Side-chain swaps in a nanobody against a Streptomyces LuxR-family regulator

The target is a LuxR-family regulatory protein from Streptomyces, or possibly one domain of it.

Target sequence: MRLVAEGDSLLFPAAVRRLAAGRGNESARRVLERAALTGREREVLRLMAGGLSNAEIAGRLVLGGETVKSHVSSVLAKLGARDRTQAVITAYESGFITPG

Starting nanobody (VHH): EVQLVESGGGVVQPGRSLRLSCAASGFPVSKSDMHWVRQAPGKGLEWIGYIDSQDFTQYNPSLKSLVTISRDDSTNTLYLQMNSLRAEDTAIYYCAKPDTDDVRPGNIDGLPYWGKGTLVTVSS

Modelled complex:
């Protein structure tokens, strides 16, 4: 596993190596738990972590582009993430996304 | 028609473990968030946790160390494992599911489908 994400974000190799070693972290897990994401928001986060752009997410979920932007903004706010990259790192570190 | 039937309740001594079951019909448990909720005598409803379609679980922080939610897709059954039971765990236990994926996990008002519940009494 050399790179995890493409498109609008890129995970740094050190973060990928930590996740590949199977060491999630308790702080990230608590962030995910406190966020209380809805089912739709979890679905959007999984697609973000898969490297899909907002347009690709909109196509995959059959949603309007503004609706996807709203979901992405909500996910970022609920996770306390300043950008998409931080949200994706949190998703992997929490164990919400497992490298496959 | 969605139906949820809880079982496995009964009288159990403090310190023991108990596994509750929720047999589902009318939908695949593998494609829905599935929740456990309880109500102690004279108390309000208390959300326990959920499992989602990708096996991600979250729990009420006050119960996190005491409970585990799992499911068996081949029998369409949801489980609640409870450990180290105490008198305060005496309650009616319900499984529940949302109608849509837009329900915030801790919001039990957004869960339209409930079973009849199964009573767990810890000690006498």
């Amino acid at each position: 596993m050399r790179l995890v994400a493409e498109g609008d974000s890129l995970l740094f190799p050190a973060a990928v190596r930590r996740l590949a070693a199977g060491r999630g972290n308790e702080s990230a897990r608590r962030v995910l738990e406190r966020a209380a994401l809805t089912g739709r928001e979890r679905e959007v986060l999984r697609l973000m972590a898969g490297g899909l752009s907002n347009a690709e997410i909109a196509g995959r979920l059959v949603l309007g582009g503004e609706t996807v932007k709203s979901h992405v903004s909500s996910v970022l706010a609920k996770l306390g993430a300043r950008d998409r990259t931080q949200a994706v790192i949190t998703a992997y570190e929490s164990g919400f996304i497992t490298p496959g | 028609e969605v139906q949820l039937v809880e079982s496995g309740g009964g009288v159990v001594q403090p310190g023991r473990s108990l596994r509750l079951s929720c047999a589902a019909s009318g939908f695949p448990v593998s494609k829905s968030d599935m929740h456990w909720v309880r109500q102690a005598p004279g108390k309000g409803l208390e959300w326990i946790g959920y499992i989602d379609s990708q096996d991600f679980t979250q729990y009420n922080p006050s119960l996190k160390s005491l409970v585990t939610i799992s499911r068996d897709d081949s029998t369409n059954t949801l489980y609640l494992q409870m450990n180290s039971l105490r008198a305060e765990d005496t309650a009616i236990y319900y499984c529940a599911k949302p109608d849509t994926d837009d329900v915030r996990p801790g919001n039990i008002d957004g869960l339209p489908y409930w079973g009849k519940g199964t009573l767990v009494t810890v000690s006498s």

Residues are numbered sequentially along each chain, not by an antibody scheme. All structures and outcomes here are computed predictions, and none has been measured.

The site spans helices and loops. The target's helices present charged residues, including E33, R40, R42, E43 and R46, along with hydrophobic L32, while its loops supply A36 to G39 and F96. In the starting nanobody, D33 of CDR1 and Y50 and D52 of CDR2 gather around target R42. Other CDR2 residues meet target L32, E33, R46 and F96, and CDR3 lies along the target's stretch from A36 to R40. This design is the first running best, and every swap is made in the binder.

Variant 1. Q54W is set against the running best, and its predicted binding is superior. This CDR2 position lies against target R46 before and after, and the broad indole plausibly gives the arginine a better surface than glutamine does. Nearby contacts also shift: binder F56 moves from target R42 to R29, binder T57 gains a backbone hydrogen bond to that same R29, and binder Q58 loses its bond to the backbone of target L32. W54 is carried forward.

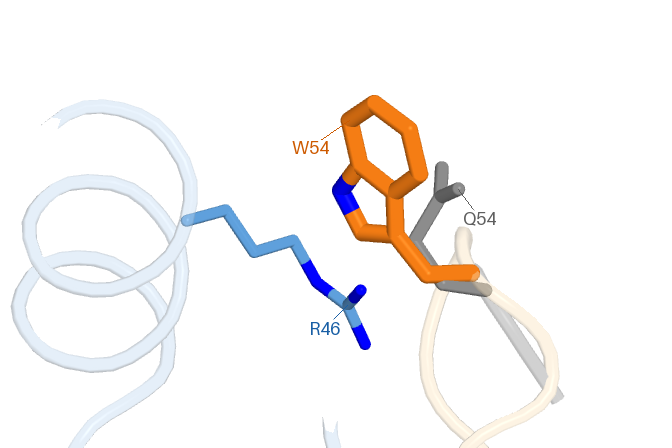
Q54W beside target R46, with the old side chain in gray, the new one in orange and the target in blue. These views use one predicted model apiece and draw its polar contacts as dashes; the discussion ignores those that don't recur across predictions.

Variant 2. Introduced into the binder, D33G gives a predicted affinity that is severely compromised. The CDR1 aspartate forms a salt bridge with target R42, which glycine cannot supply. The variant has no reliable placement on the target, so its contacts cannot be read, but the missing charge pair is a likely cause. D33 stays.

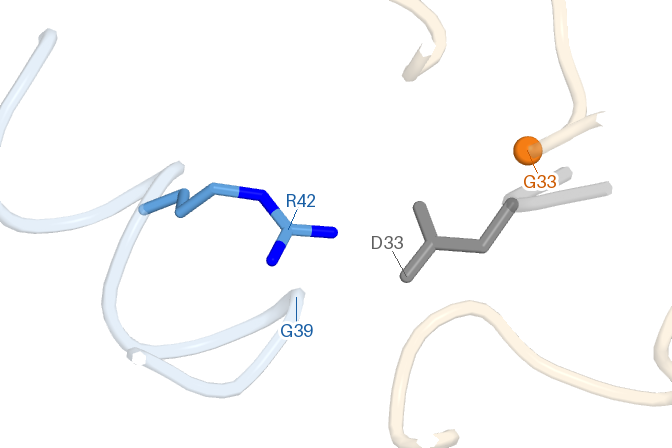
D33G with target G39 and R42.

Variant 3. The binder is altered by V103T, and its modelled grip is kept about as it was. Valine at this CDR3 position only grazes target T38 and G39, as does threonine. The two share a branched shape, and the added hydroxyl seems to bring nothing useful. V103 stays.

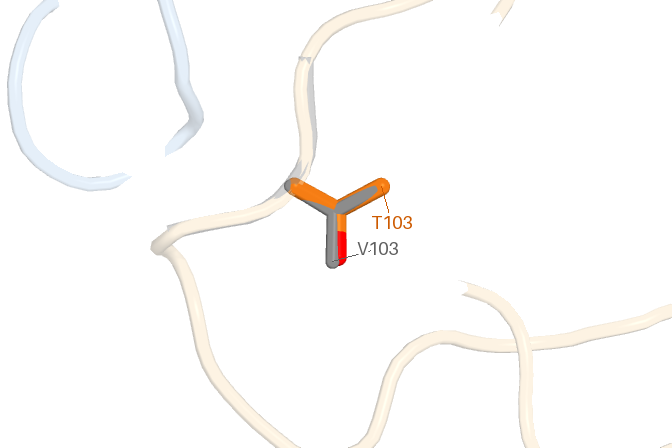
V103T, with no target residue near enough to be drawn.

Variant 4. Compared with the running best, F56W shows superior computed binding. Phenylalanine in CDR2 rests against target R29, L32 and F96, and tryptophan keeps these partners while reaching G95 as well. The larger ring probably covers this mostly nonpolar patch more fully, outweighing a lost contact between binder P105 and target L37. W56 joins the running best.

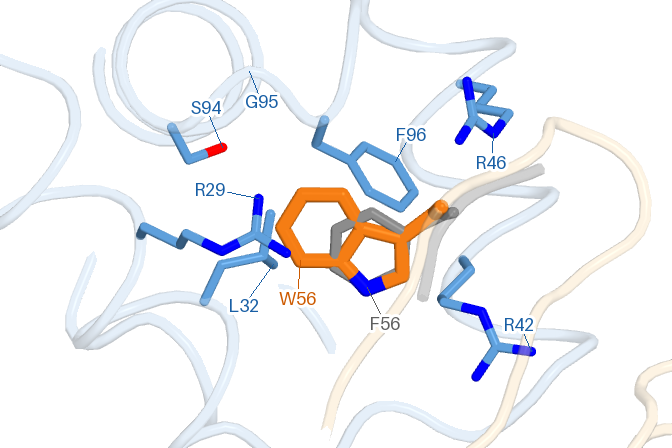
F56W among target residues including R29, L32, G95 and F96.

Variant 5. Introduced together into CDR3, R104P and L111F give an improved predicted affinity. R104 by now only brushes target A36 and T38, whereas proline settles against T38. Position 111 has no lasting target contact with either side chain. Proline may stiffen the loop, and it removes a positive charge near an arginine-rich site, but the two swaps' contributions cannot be separated. Both are carried forward.

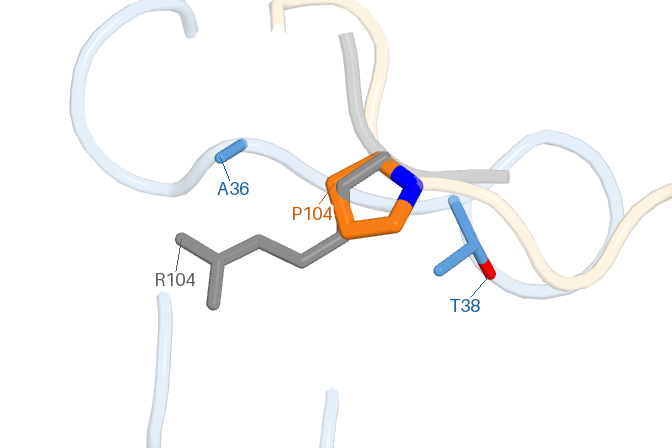
R104P with target A36 and T38.

Variant 6. The binder is altered by W54Y and W56Y, and its predicted grip is loosened. Y54 keeps target R46 but loses E43, which W54 touches in the running best. Y56 keeps target L32 and F96 but loses R29 and G95. Binder D52 regains a salt bridge to target R46, seen in the starting design, without making up the difference. The smaller rings appear to cover too little, though either swap could dominate the loss. Both tryptophans stay.

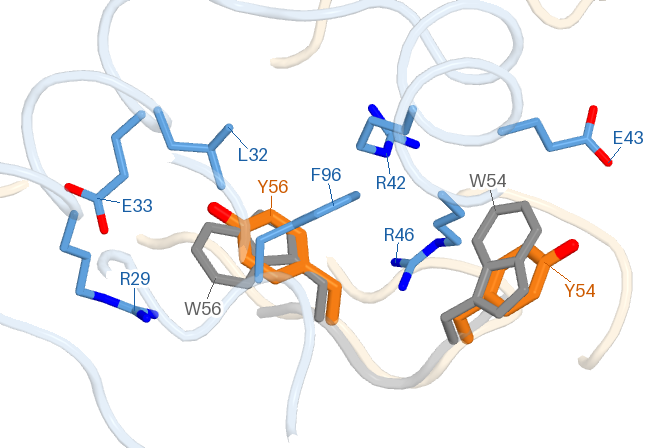
W54Y and W56Y with target residues including R29, L32, E43, R46 and F96.

Variant 7. D109G is set against the running best, and its computed binding is essentially indistinguishable. Neither aspartate nor glycine at this CDR3 position holds a contact with the target, which fits the lack of effect. The swap is not adopted.

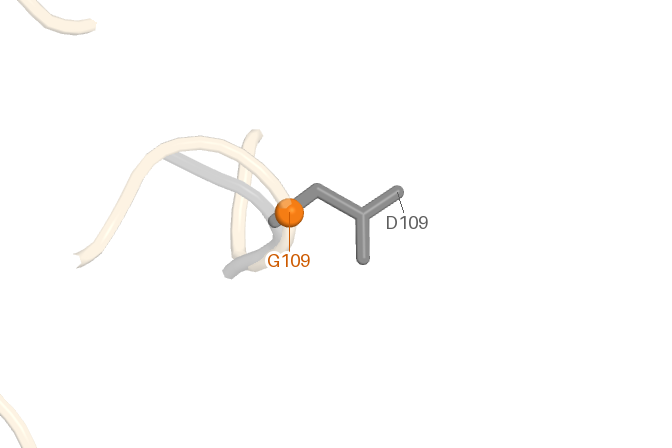
D109G, with no target residue within drawing range.

Variant 8. Introduced into the binder, W54D gives a modelled affinity that is greatly reduced. Tryptophan lies across target E43 and R46, while the aspartate variant cannot be placed with confidence. An acid might pair with that arginine, but it gives up the broad ring and may be repelled by the neighbouring glutamate. W54 stays.

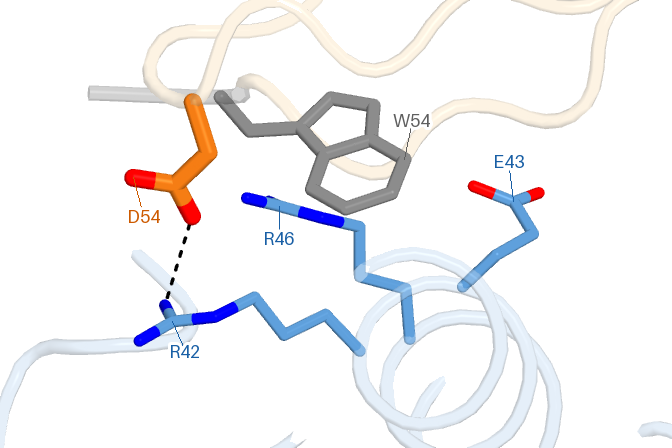
W54D with target R42, E43 and R46.

Variant 9. The binder is altered by W56F, and its predicted grip is sharply loosened. Phenylalanine retains target L32 and F96 but loses R29 and G95, and the backbone hydrogen bond from binder T57 to target R29 disappears. Before variant 4, phenylalanine did reach R29, which may be why the reversal costs more than the original swap gained. W56 is retained.

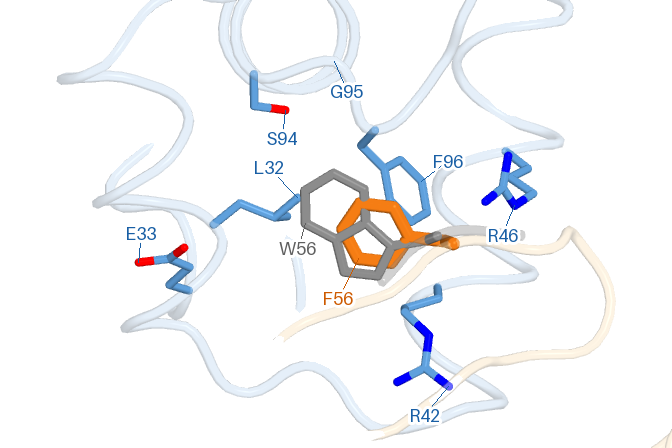
W56F among target residues including L32, S94, G95 and F96.

Variant 10. Against the running best, W54E shows inferior predicted binding. Glutamate still lies along target R46 but loses the contact with E43, and binder D52 picks up a salt bridge to R46. As with aspartate, a negative charge seems a poor substitute for the indole's surface. The swap is dropped.

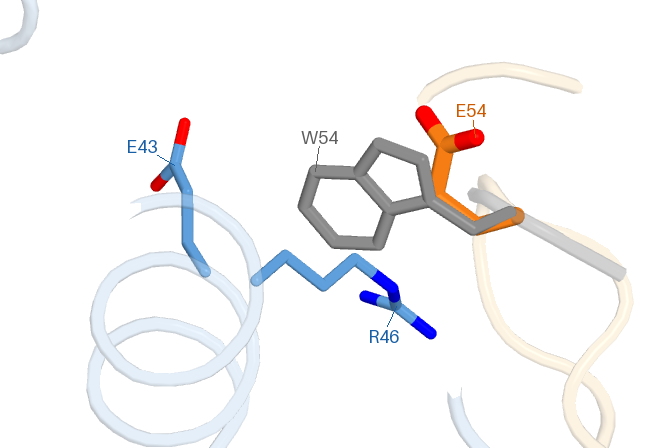
W54E with target E43 and R46.

Variant 11. Introduced into CDR2, Q58H gives a computed affinity that is compromised. Glutamine and histidine both sit against target E33, so the contacts do not explain the loss. A flexible amide may simply fit there better than a rigid ring. Q58 stays.

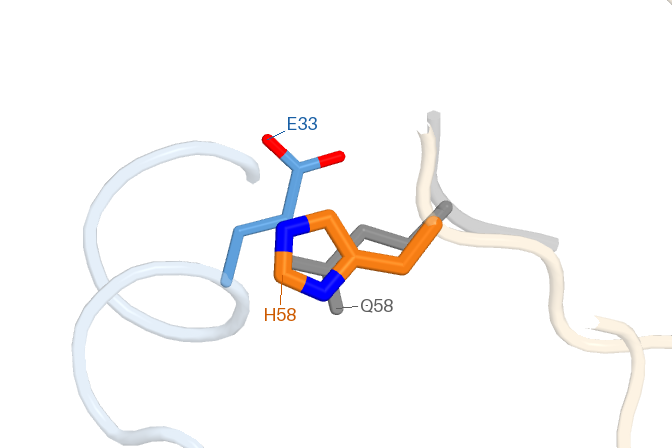
Q58H beside target E33.

Variant 12. The binder is altered by Q58Y, and its modelled grip is loosened considerably. Tyrosine also keeps the contact with target E33, again leaving no obvious cause. Taken with histidine, it suggests that this position tolerates rings poorly, and the larger ring less well. Q58 is kept.

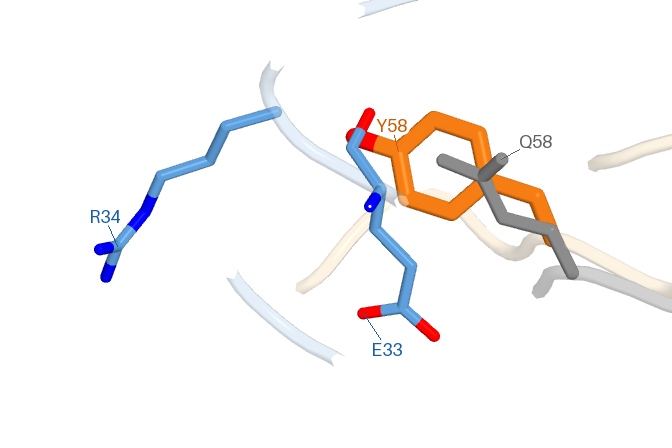
Q58Y with target E33 and R34.

Variant 13. P112D is set against the running best, and its predicted binding is superior. This CDR3 position makes no persistent target contact as proline or aspartate, so the contacts offer no explanation. An indirect effect is possible, through loop shape or a more negative binder facing a positive site. D112 is carried forward.

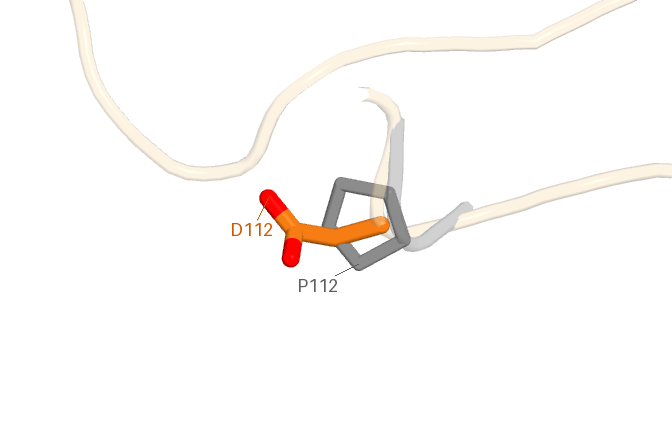
P112D, with no target residue close enough to appear.

Variant 14. Introduced into the binder, V103G lowers the expected affinity. Valine's light touch on target T38 and G39 shrinks to T38 alone. Binder D101 also stops resting against target G39 and R40 and loses its backbone hydrogen bond with R40. Valine therefore seems to steady the CDR3 shape that positions D101, which flexible glycine would do poorly. V103 stays.

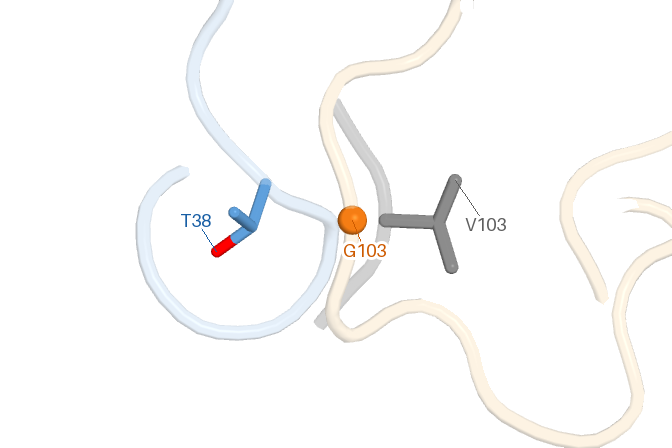
V103G beside target T38.

Variant 15. The binder is altered by V103Y, and its computed grip is loosened. Tyrosine skims target T38 and G39 just as valine does, so the contacts do not account for the result. With threonine tolerated and both glycine and tyrosine disfavored, the position appears to prefer a compact, β-branched residue. The swap is dropped.

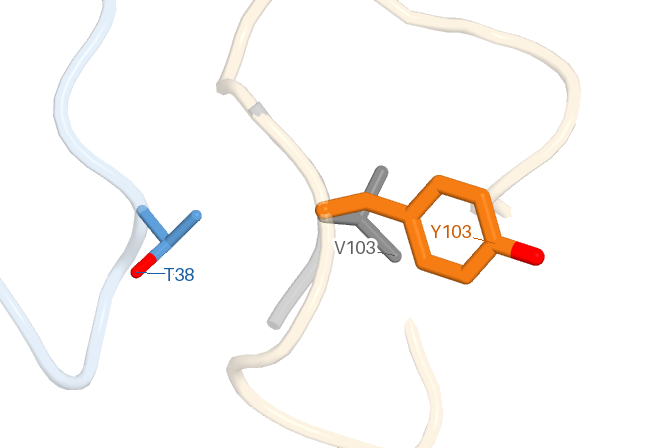
V103Y beside target T38.

Variant 16. Compared with the running best, D102E shows about the same predicted binding. Either acid at this CDR3 position makes only marginal contact with target T38. The charge is conserved, and the extra methylene apparently finds room without finding a new partner. D102 stays.

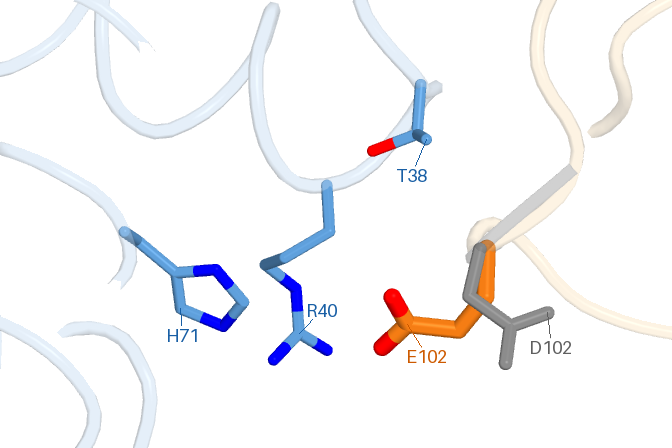
D102E with target T38, R40 and H71.

Variant 17. Introduced together, Y50T in CDR2 and P105A in CDR3 give a predicted affinity that is severely compromised. Y50 both hydrogen-bonds to target R42 and lies against it, while threonine holds no target contact. P105 rests on target A36, while alanine only grazes L37. Binder Q58 also loses its hold on target E33, and binder D101 its packing against target R40. New contacts, from binder K64 to target E26 and binder P104 to target A36, suggest a shifted pose. Losing the tyrosine is a plausible cause, but neither swap is tested alone. Neither is kept.

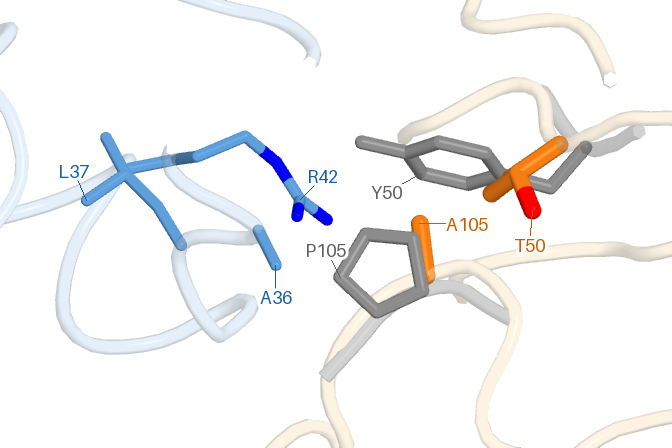
Y50T and P105A with target A36, L37 and R42.

Variant 18. The binder, now carrying D112, is altered by W54D, and its modelled grip is loosened. The loss is smaller than in variant 8, and this time the contacts can be read. Aspartate touches target R46 and forms a salt bridge with it, and binder D52 bridges to it too, but the contact with target E43 is gone. Even these charge pairs seem worth less than the tryptophan's packing. W54 stays.

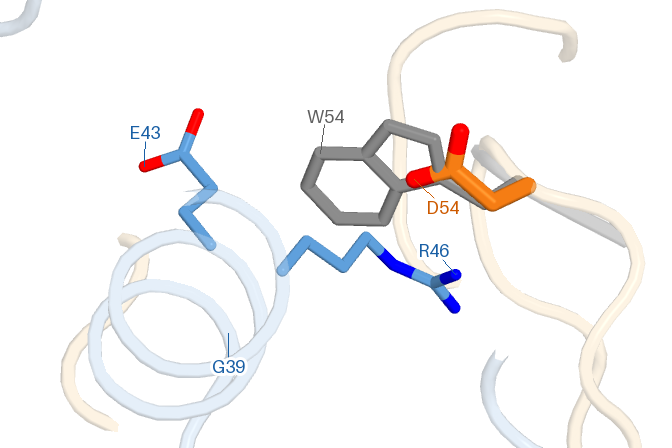
W54D with target G39, E43 and R46.

Variant 19. D102Y is set against the running best, and its predicted binding is far inferior. Aspartate only brushes target T38, yet the tyrosine variant finds no dependable pose, so the contacts leave the size of the loss unexplained. Since glutamate is tolerated, the position may need a negative charge near target R40, or may lack room for a ring. D102 stays.

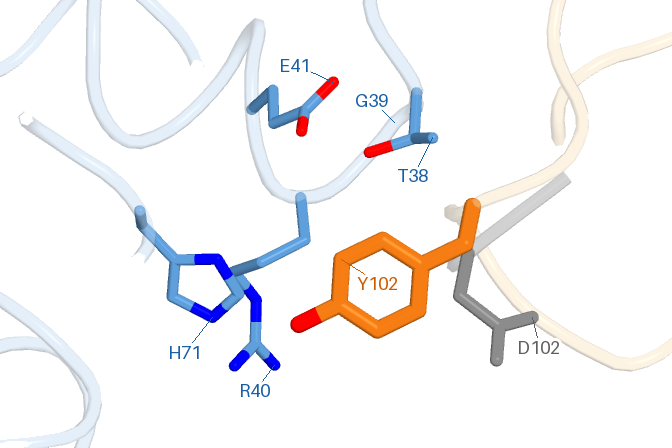
D102Y laid onto the earlier design's pose, with target T38, G39, R40, E41 and H71.

The best design overall is variant 13, which carries Q54W, F56W, R104P, L111F and P112D. Its predicted binding is far better than that of the starting nanobody, and its interface is modelled with confidence.

Final sequence: EVQLVESGGGVVQPGRSLRLSCAASGFPVSKSDMHWVRQAPGKGLEWIGYIDSWDWTQYNPSLKSLVTISRDDSTNTLYLQMNSLRAEDTAIYYCAKPDTDDVPPGNIDGFDYWGKGTLVTVSS

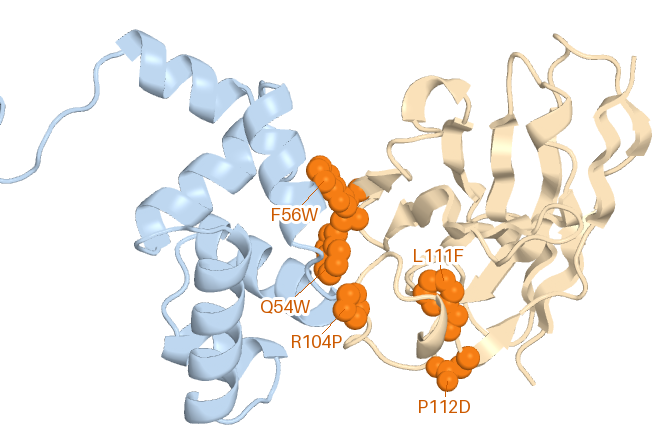
The whole final complex, with the target in pale blue, the binder in pale orange and the side chains that differ from the start as orange spheres.

For this target, the predictions favor a binder that surrounds target R42 with acids at 33 and 52 and a hydrogen-bonding tyrosine at 50. Beside that cluster they favor two tryptophans, W54 across target E43 and R46, and W56 over target R29, L32, G95 and F96, with the backbone of binder T57 bonding to R29. Target E33 is met by a slim polar glutamine at binder position 58 and a salt bridge from framework K64.

In CDR3, the predictions favor a loop that holds the backbone of D101 against target G39 and R40. That goes with an acid at 102, a small β-branched residue at 103, and prolines at 104 and 105 resting on target T38 and A36. Aspartate at binder position 112 is favored without direct contact, while the separate value of P104 and F111 is unresolved.

The changes to avoid in the binder, by these predictions, are stripping the side chain from D33, shrinking the tryptophans, trading W54 for an acid, placing rings at 58, 102 or 103, putting glycine at 103, and combining Y50T with P105A.